The target is cytosine deaminase FCY1 from Microsporidia.

Target sequence: MTSNDVKYYMKEAINEAKKALIVDEVPVGCVFVRNGNIISKSHNLTNKLNDPLAHAEIVGIRSACCKNCDVYLTCEPCVMCFGVLKRLNCTIYFGCFNPIFGCSLVETSDNVFLDNQECVDLLKLFYKNENSNAPIEKRKIKTKR

Starting antibody Fv, numbered sequentially along each chain: VH: DVQLQESGPSLVKPSQTLSLTCSVTGDLVTLFQLSWIRKFPGNRLEYMGYVNTNGNTFYNPSLKSRISITRDTSKNQYYLDLNSVTTEDTATYYCANRSGAYWGQGTLVTVSA VL: DIVLTQSPATLSVTPGNSVSLSCRASQSVGRNLHWYQQKSHESPRLLIKFLSMSVSGIPSRFSGSGSGTDFTLSINSVETEDFGMYFCQQRYDFTLTFGGGTKLEIK

Structure prediction before any mutation:
């Protein structure tokens, strides 16, 4: 595994996050990798599926067997998703912290922080557009990541 | 609770292989990205490398051809092999998880004729 | 390699006073900086993760601050148990590196 491999997989996760942004979902993307191969790409679908559990990570593990994968997330997993990924024996790479629900708030994990500004910027853009495009009540009902 | 403990010889001759074991006890849901770190005389710390939860490794380039980190998940043990040692490899060797939240007690290894 | 320069090398302090320990990186490491304490005959202990995040079981008198290349560990009202070595560690690239350490000793 090389630094270029890590950058490539995070870029693929960012591309998934951009797909979520285009369809007015929280722009979190996820890529699962095993033996140098991408086995799942996914993004947040909580609004489209009307499913508060349809985080990028969960969508990804529903579509393929993700045991023993490296997983690349644009945003730090929450405590629930972190627990699921740990039980699948995943190594977790993430682009930015989740300051409200992130697993690092409650424990010190081995997750790898890639410190990617584009991941931060996508989230900022989403919340700016959400405020301008819909009534505040309806936007505040959406599940925050 | 999780505990890490290094074991192995305290004296190794130059040109031989330094071999250490890290034993992990406690809650088995904590699978580590297990790291080896050494502290030289004079308090300099060097990160040697790690093995992740999938068995993939990273090695410090300064050690690249001499180091091997392996594991036996059935025994909850991790292994460090450092080939072709010299007196400059004399250090206290630690195992730790990658986050640095759990450390073993350290074991002093002296390389001497 | 990313070089971390810690200063001062030794810091003498009277218990009850506050101190700041400096760590400077040769390039930006973002928030990928941890602080460790190591007392004589002990293993390193993680004090602060990711620039300024607290670690369970660590007294609140320890705090981290800074940005990119310049980082500070602050100890408010130093206690006698705080004397020992302090190391910063960058985790920005896979070749993790440590600073040379600051020895905190009683004045």
């Amino acid at each position: 595994m090389t630094s270029n491999d890590v950058k490539y997989y995070m870029k693929e996760a960012i591309n998934e996050a951009k797909k979520a942004l285009i369809v007015d979902e929280v722009p979190v993307g996820c890529v699962f990798v095993r033996n140098g191969n991408i086995i799942s790409k996914s993004h947040n679908l909580t609004n489209k599926l009307n499913d508060p559990l349809a985080h990028a990570e969960i969508v990804g593990i529903r579509s393929a067997c993700c045991k023993n994968c490296d997983v690349y997330l644009t945003c730090e997993p929450c405590v629930m998703c972190f627990g699921v990924l740990k039980r699948l024996n995943c190594t977790i790479y993430f682009g930015c912290f989740n300051p409200i629900f992130g697993c690092s708030l409650v424990e010190t994990s081995d997750n790898v922080f890639l410190d990617n500004q584009e991941c931060v910027d996508l989230l900022k853009l989403f919340y700016k557009n959400e405020n301008s495009n819909a009534p505040i009540e309806k936007r505040k009902i959406k599940t925050k990541r | 609770d999780v505990q890490l403990q290094e074991s192995g010889p305290s004296l190794v001759k130059p040109s031989q292989t330094l071999s250490l074991t890290c034993s992990v006890t406690g809650d088995l849901v904590t699978l580590f990205q297990l790291s080896w770190i050494r502290k030289f005389p004079g308090n300099r710390l060097e990160y040697m490398g790690y093995v992740n939860t999938n068995g993939n490794t990273f090695y410090n380039p300064s050690l690249k051809s001499r180091i091997s980190i392996t594991r036996d998940t059935s025994k909850n043990q991790y292994y460090l092999d450092l080939n072709s040692v010299t007196t400059e490899d004399t250090a206290t060797y630690y195992c730790a998880n990658r986050s640095g939240a759990y450390w073993g007690q350290g074991t002093l290894v002296t390389v001497s004729a | 390699d990313i070089v971390l320069t810690q200063s001062p090398a030794t810091l003498s302090v009277t218990p009850g006073n506050s101190v700041s320990l400096s760590c400077r990186a040769s390039q930006s490491v973002g928030r990928n900086l941890h602080w460790y304490q190591q007392k004589s005959h002990e293993s390193p202990r993680l004090l602060i993760k990711f620039l300024s995040m607290s670690v369970s079981g660590i007294p609140s008198r320890f705090s981290g601050s800074g940005s990119g290349t310049d980082f500070t560990l602050s100890i408010n009202s130093v206690e006698t148990e705080d004397f020992g070595m302090y190391f910063c560690q960058q985790r920005y690239d896979f070749t993790l590196t440590f600073g040379g350490g600051t020895k905190l000793e009683i004045k």

Nothing here has been measured: all structures and effects on binding are a model's predictions.

## Tyrosine in place of heavy-chain Asn97

The first candidate puts tyrosine in place of heavy-chain Asn97, a CDR-H3 residue that rests against target Asp110 and hydrogen-bonds to it. For this substitution, the model expects binding to rise, and the candidate becomes the running best.

The tyrosine itself makes no lasting contact with the target. Elsewhere, heavy-chain Val29 gains contact with target Arg87, and heavy-chain Phe32 with target Lys86 and Asp110, while heavy-chain Gln33 and Thr53 give up some hydrogen bonding. The benefit is probably indirect, with the larger side chain shifting how neighboring loops sit.

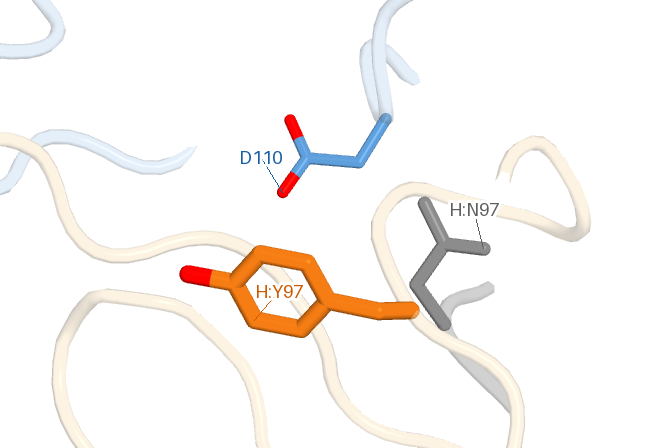
Tyrosine (orange) in place of heavy-chain Asn97 (gray), with target Asp110 (blue). Here and below, any dashes link polar atoms that lie close in one sampled model; the discussion ignores those that don't recur across predictions.

## Leucine in place of heavy-chain Asn54

Heavy-chain Asn54, in CDR-H2, touches target Asn68 and hydrogen-bonds to target Asp70 and Thr91. Leucine here is predicted to destabilize the complex, so asparagine stays.

Leucine still touches target Asn68, but its hydrocarbon side chain cannot form hydrogen bonds. Although similar in size to asparagine, it probably suits these polar strand residues less well.

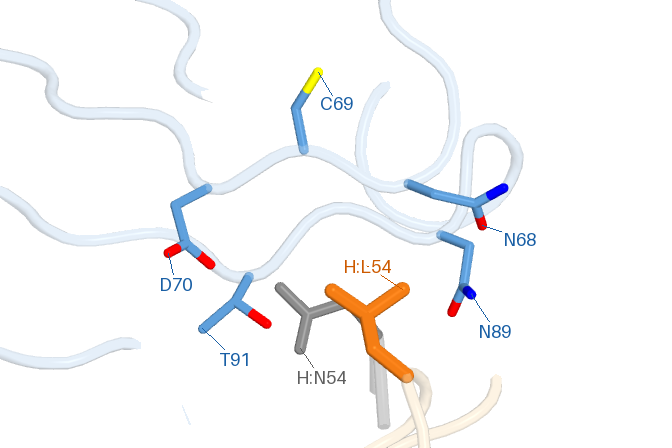
Leucine in place of heavy-chain Asn54, with target Asn68, Asp70 and Thr91.

## Methionine in place of light-chain Asn32

In CDR-L1, light-chain Asn32 lies against target Phe113 and hydrogen-bonds to its backbone. The methionine variant is predicted to bind far less tightly than the running best and is set aside.

The model cannot place this candidate reliably, so its contacts are unknown. A plausible cause is that a long, nonpolar side chain cannot reproduce the short amide's bond to the target backbone.

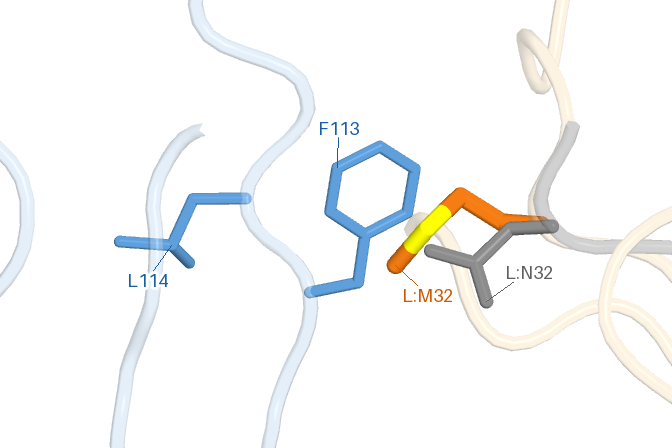
Methionine in place of light-chain Asn32, with target Phe113 and Leu114.

## Tryptophan in place of light-chain Asn32

This candidate offers target Phe113 an aromatic neighbor, with tryptophan in place of the light-chain Asn32 that bonds to its backbone. The model expects binding to fall sharply, and the running best stands.

Again, no dependable bound arrangement emerges. Aromatic rings can stack favorably, but they need room, and tryptophan may be too bulky here as well as unable to match the amide's hydrogen-bond geometry.

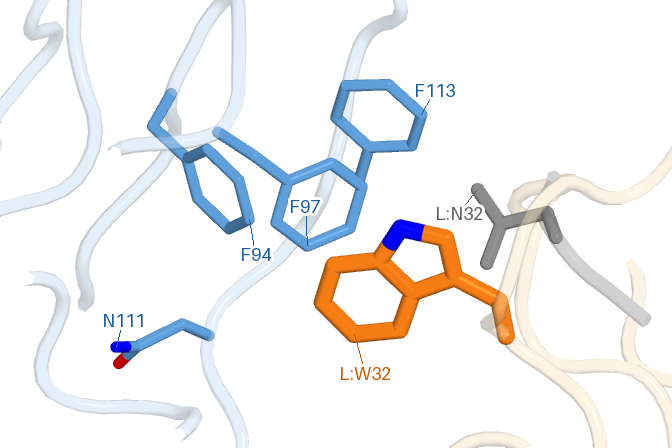
Tryptophan in place of light-chain Asn32, with target Phe97 and Phe113.

## Tyrosine in place of heavy-chain Thr53

In the running best, heavy-chain Thr53 of CDR-H2 hydrogen-bonds to target Lys86 and Asp110 and nestles against target Lys86, Asn89 and Cys90. The computed outcome of tyrosine here is a greatly destabilized complex, so it is dropped.

The binder's position becomes too uncertain to read contacts from. Threonine's close surroundings suggest that there is little space for a large ring.

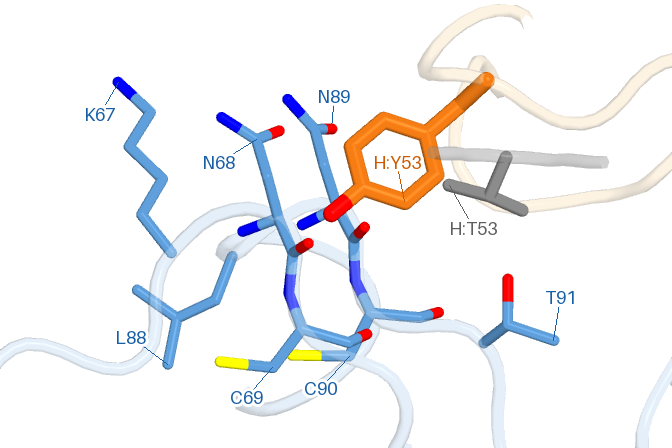
Tyrosine in place of heavy-chain Thr53, overlaid on the earlier design's pose, with target Asn89, Cys90 and Thr91.

## Threonine in place of light-chain Asn32

Threonine in place of light-chain Asn32 puts a small polar side chain where the amide touches target Phe113 and bonds to its backbone. This variant is expected to bind less tightly than the running best and is not kept.

Threonine preserves the contact but loses the hydrogen bond, perhaps because its hydroxyl falls short. Together with methionine and tryptophan, it suggests that this position needs both the reach and the polarity of asparagine.

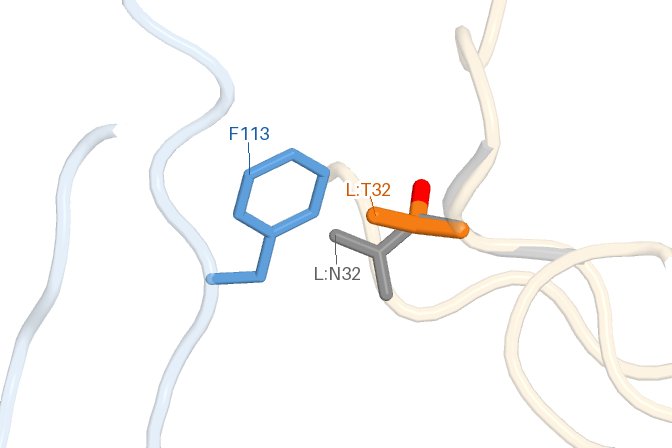
Threonine in place of light-chain Asn32, with target Phe113.

## Arginine in place of heavy-chain Phe32

Heavy-chain Phe32, in CDR-H1, rests on Phe82 and Lys86 of a target helix and on target Asp110. With arginine in its place, the model expects binding to fall, so phenylalanine remains.

Arginine still touches target Phe82 and forms a salt bridge with target Glu107, but leaves the ring's other partners. Light-chain Arg31 also loses contact with target Phe97. Charged groups are costly to strip of water, and the salt bridge may not repay the loss of the ring's fit.

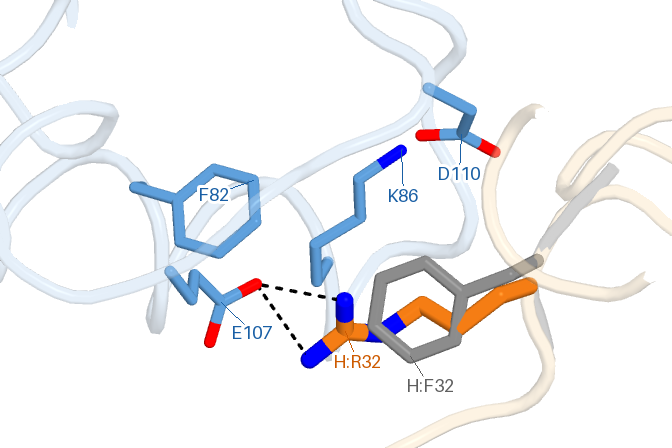
Arginine in place of heavy-chain Phe32, with target Phe82, Lys86, Glu107 and Asp110.

## Arginine in place of light-chain Phe94

Light-chain Phe94, in CDR-L3, makes a nonpolar contact with target Val6. Arginine at this position destabilizes the modelled complex and is not carried forward.

The new side chain hydrogen-bonds to the backbone of target Met1 instead, while heavy-chain Thr53 loses its bonds to target Lys86 and Asp110. Chain ends are often mobile, so a bond there may be a poor exchange for hydrophobic contact.

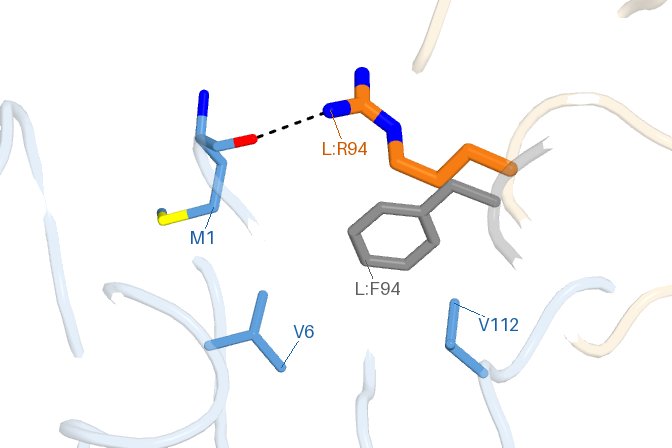
Arginine in place of light-chain Phe94, with target Met1, Val6 and Val112.

## Leucine in place of light-chain Phe94

Leucine in place of light-chain Phe94 exchanges the ring touching target Val6 for a smaller nonpolar group. This candidate is predicted to bind less tightly than the running best, which stays as it is.

Leucine finds no consistent partner on the target. Since arginine also loses the contact with target Val6, the position seems to need phenylalanine's combination of reach and nonpolar surface.

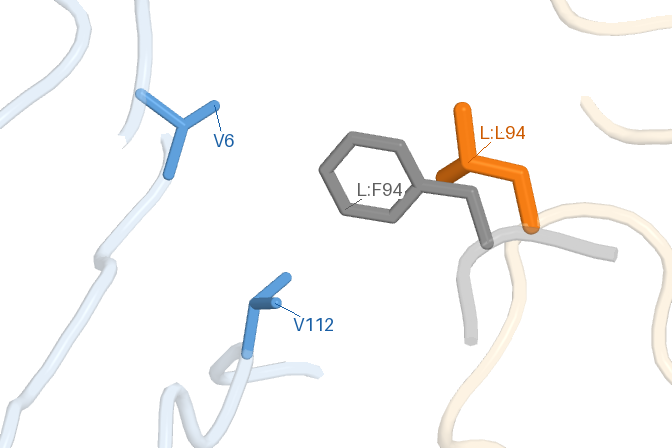
Leucine in place of light-chain Phe94, with target Val6 and Val112.

## Proline in place of heavy-chain Thr53

This substitution sets a small, rigid ring where heavy-chain Thr53 hydrogen-bonds to target Lys86 and Asp110. For proline, the model expects binding to hold about level, and the running best is unchanged.

Proline touches only target Asn89. Heavy-chain Leu31 takes over contact with target Lys86 and Arg87 from heavy-chain Val29 and Thr30, which may offset the lost bonds. Set beside tyrosine, this suggests that compactness matters more here than threonine's particular hydrogen bonds.

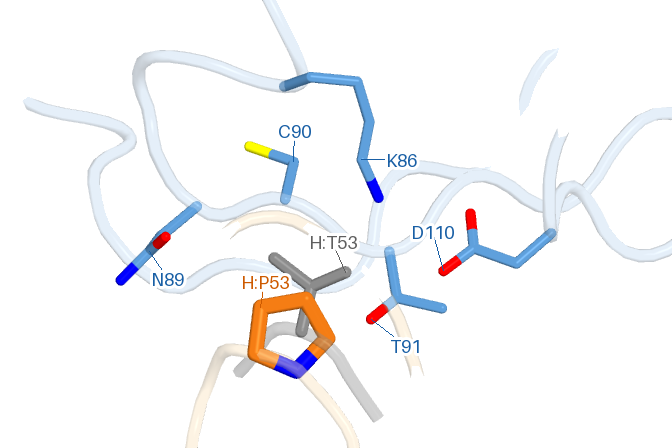
Proline in place of heavy-chain Thr53, with target Lys86, Asn89 and Asp110.

## Glycine in place of heavy-chain Phe32

Glycine in place of heavy-chain Phe32 removes the side chain that meets target Phe82, Lys86 and Asp110. The predicted outcome is a less stable complex, and the candidate is set aside.

Glycine only grazes target Asp110. Heavy-chain Ser99 gains hydrogen bonds to target Ser109 and Asp110, but heavy-chain Val29 and Thr30 lose their hold on the target helix. The ring may help support CDR-H1 in a way that flexible glycine cannot.

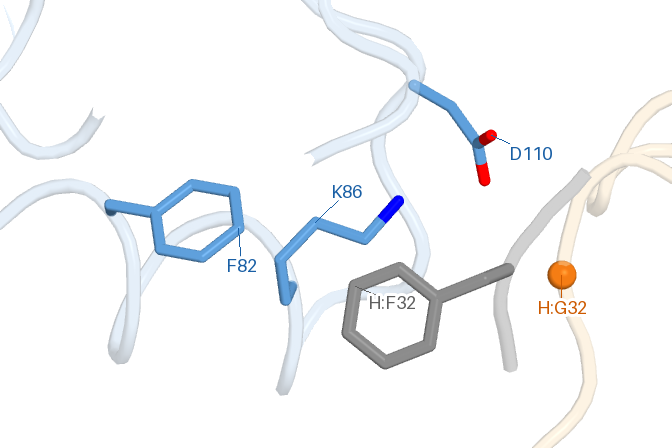
Glycine in place of heavy-chain Phe32, with target Phe82, Lys86 and Asp110.

## Alanine in place of light-chain Gly30

Light-chain Gly30, in CDR-L1, just brushes target Asp115. The alanine variant is computed to bind less tightly than the running best, so glycine stays.

Alanine makes fuller contact with target Asp115, and light-chain Lys49 settles against target Thr108, while heavy-chain Phe32 loses touch with target Asp110. These changes do not clearly explain the result. The loop may favor a backbone shape that glycine adopts more easily.

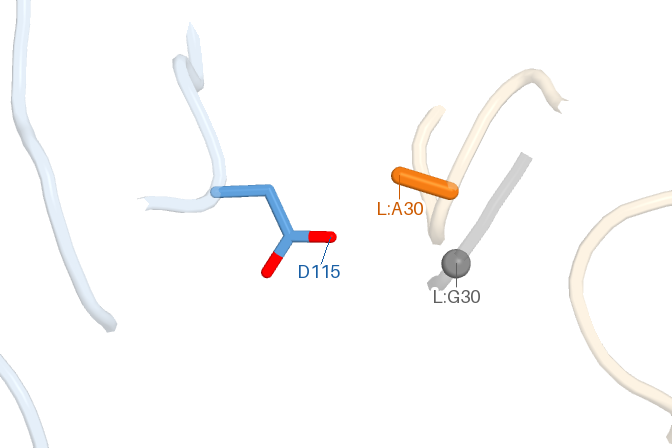
Alanine in place of light-chain Gly30, with target Asp115.

## Leucine in place of heavy-chain Phe32

Here a branched hydrophobic side chain replaces the ring of heavy-chain Phe32, which lies against target Phe82, Lys86 and Asp110. For leucine, the model expects binding to fall steeply, and it is not adopted.

The predicted complex is too uncertain to show new contacts. Hydrophobicity alone appears insufficient, and the results for arginine, glycine and leucine all fit a preference for a flat ring.

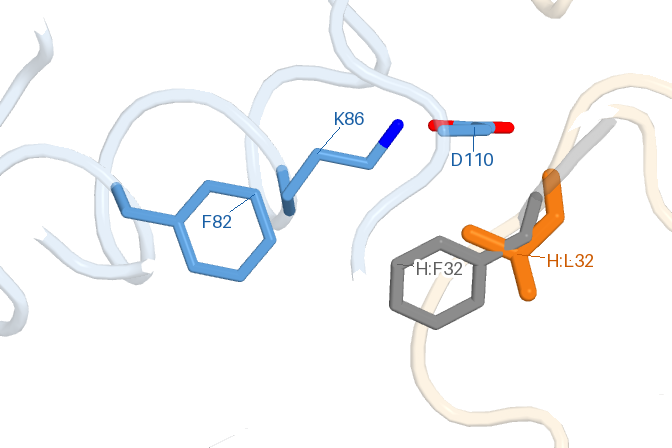
Leucine in place of heavy-chain Phe32, with target Phe82, Lys86 and Asp110.

## Asparagine in place of heavy-chain Thr53

This candidate puts an amide where heavy-chain Thr53 bonds to target Lys86 and Asp110 and touches target Asn89 and Cys90. The substitution is predicted to stabilize the complex, and it joins heavy-chain Tyr97 in the running best.

Asparagine hydrogen-bonds to the backbone of target Asn89 and Cys90 and to the side chains of target Asn89 and Thr91. Heavy-chain Leu31 engages target Lys86 and Asn89 as heavy-chain Val29 and Thr30 release the helix. Proline produces a similar shift without a gain, so the likely advantage is a compact amide that can both donate and accept hydrogen bonds.

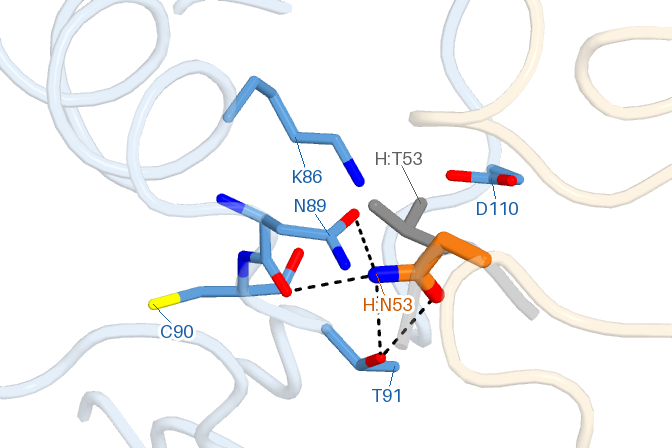
Asparagine in place of heavy-chain Thr53, with target Asn89, Cys90 and Thr91.

## Arginine in place of heavy-chain Asn52

Next door in CDR-H2, heavy-chain Asn52 makes only glancing contact with target Thr91. The arginine variant is expected to bind about as tightly as the running best and is not taken up.

Arginine leans against target Thr91 but forms no salt bridge or hydrogen bond with the target. The added contact may only just cover the cost of restraining a long, flexible side chain.

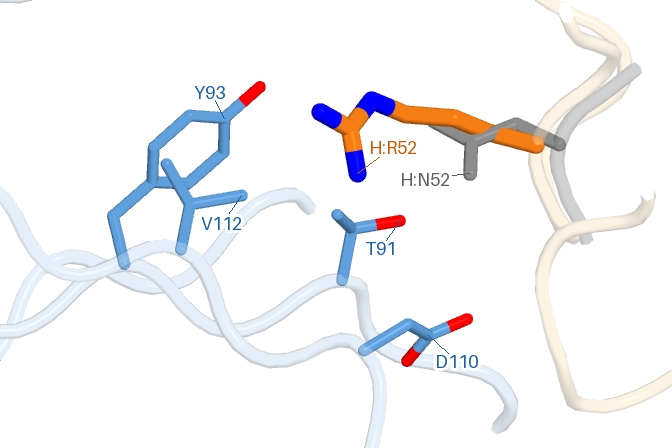
Arginine in place of heavy-chain Asn52, with target Thr91, Tyr93 and Asp110.

## Histidine in place of heavy-chain Phe32

Histidine brings a smaller, polar ring to the spot where heavy-chain Phe32 meets target Phe82, Lys86 and Asp110. The model expects binding to rise, making this candidate the running best.

Histidine itself only skims target Lys86 and Asp110. Heavy-chain Val29 regains target Arg87, and heavy-chain Thr30 meets target Lys86 and Arg87, although heavy-chain Leu31 and Ser99 lose some contacts. Histidine may preserve the aromatic shape that the other replacements lack while letting CDR-H1 settle against the helix. Unlike them, it is tested alongside heavy-chain Asn53, which could also matter.

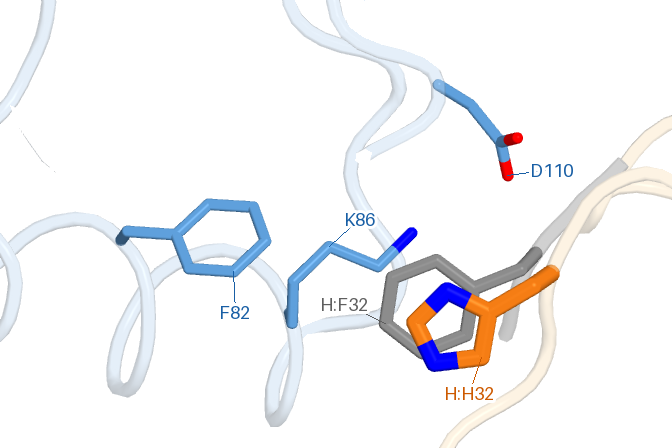
Histidine in place of heavy-chain Phe32, with target Phe82, Lys86 and Asp110.

## Glycine in place of light-chain Lys49

Light-chain Lys49, a framework residue, hydrogen-bonds to target Thr108 and to the backbone of target Ser104 and Glu107. Glycine here greatly destabilizes the modelled complex, so lysine is retained.

Glycine has no sustained contact with the target. Lysine's long side chain and charged tip probably anchor this stretch of the target, even from outside the CDRs.

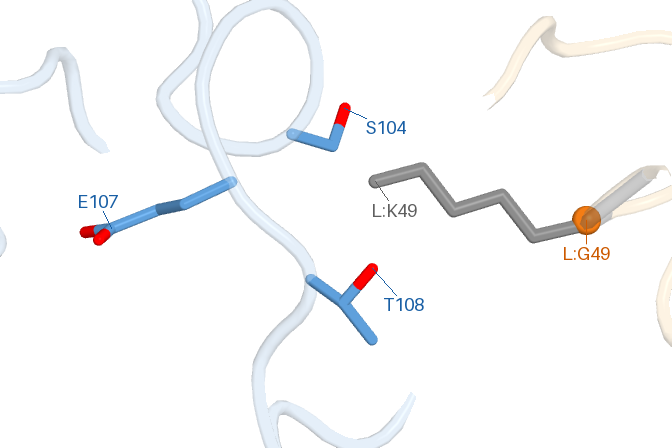
Glycine in place of light-chain Lys49, with target Ser104, Glu107 and Thr108.

## What the predictions favor

The best design overall carries tyrosine in place of heavy-chain Asn97, asparagine in place of heavy-chain Thr53 and histidine in place of heavy-chain Phe32. It is predicted to bind far better than the starting antibody, with a confidently modelled interface.

Final sequence: VH: DVQLQESGPSLVKPSQTLSLTCSVTGDLVTLHQLSWIRKFPGNRLEYMGYVNNNGNTFYNPSLKSRISITRDTSKNQYYLDLNSVTTEDTATYYCAYRSGAYWGQGTLVTVSA VL: DIVLTQSPATLSVTPGNSVSLSCRASQSVGRNLHWYQQKSHESPRLLIKFLSMSVSGIPSRFSGSGSGTDFTLSINSVETEDFGMYFCQQRYDFTLTFGGGTKLEIK

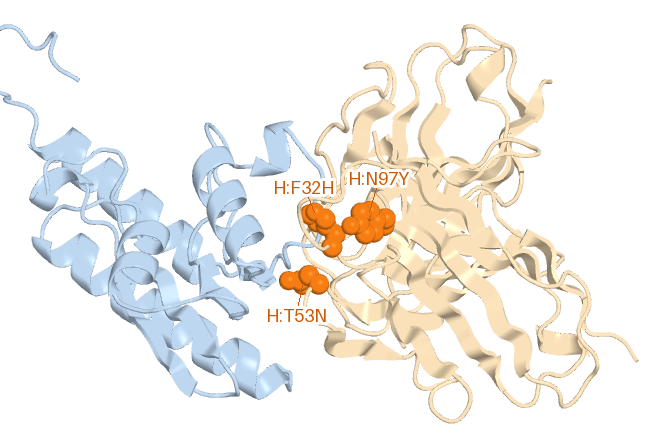
The whole final complex, with the target pale blue, the binder pale orange and the side chains that differ from the start as orange spheres.

The predictions favor a polar grip on the target loop around Asp110. Heavy-chain Gln33 and Ser99 hydrogen-bond to that residue, heavy-chain Arg98 forms a salt bridge with target Glu107, and light-chain Lys49 and Asn32 bond to the target backbone on either side. Nearby, target Phe97 and Phe113 offer a hydrophobic patch, met by light-chain Phe50 and Met53.

In the heavy chain, the model prefers a compact amide at position 53, facing target Asn89 to Thr91. It also prefers a small aromatic ring at position 32 and tyrosine at position 97, both of which seem to act by helping CDR-H1 sit against target Lys86 and Arg87.

The predictions argue against a bulky ring at heavy-chain position 53, a nonaromatic residue at heavy-chain position 32, leucine in place of heavy-chain Asn54, and the replacements tried for light-chain Gly30 and Phe94. They strongly favor keeping light-chain Asn32 and Lys49, whose side chains have the length and polarity to hydrogen-bond to the target's backbone.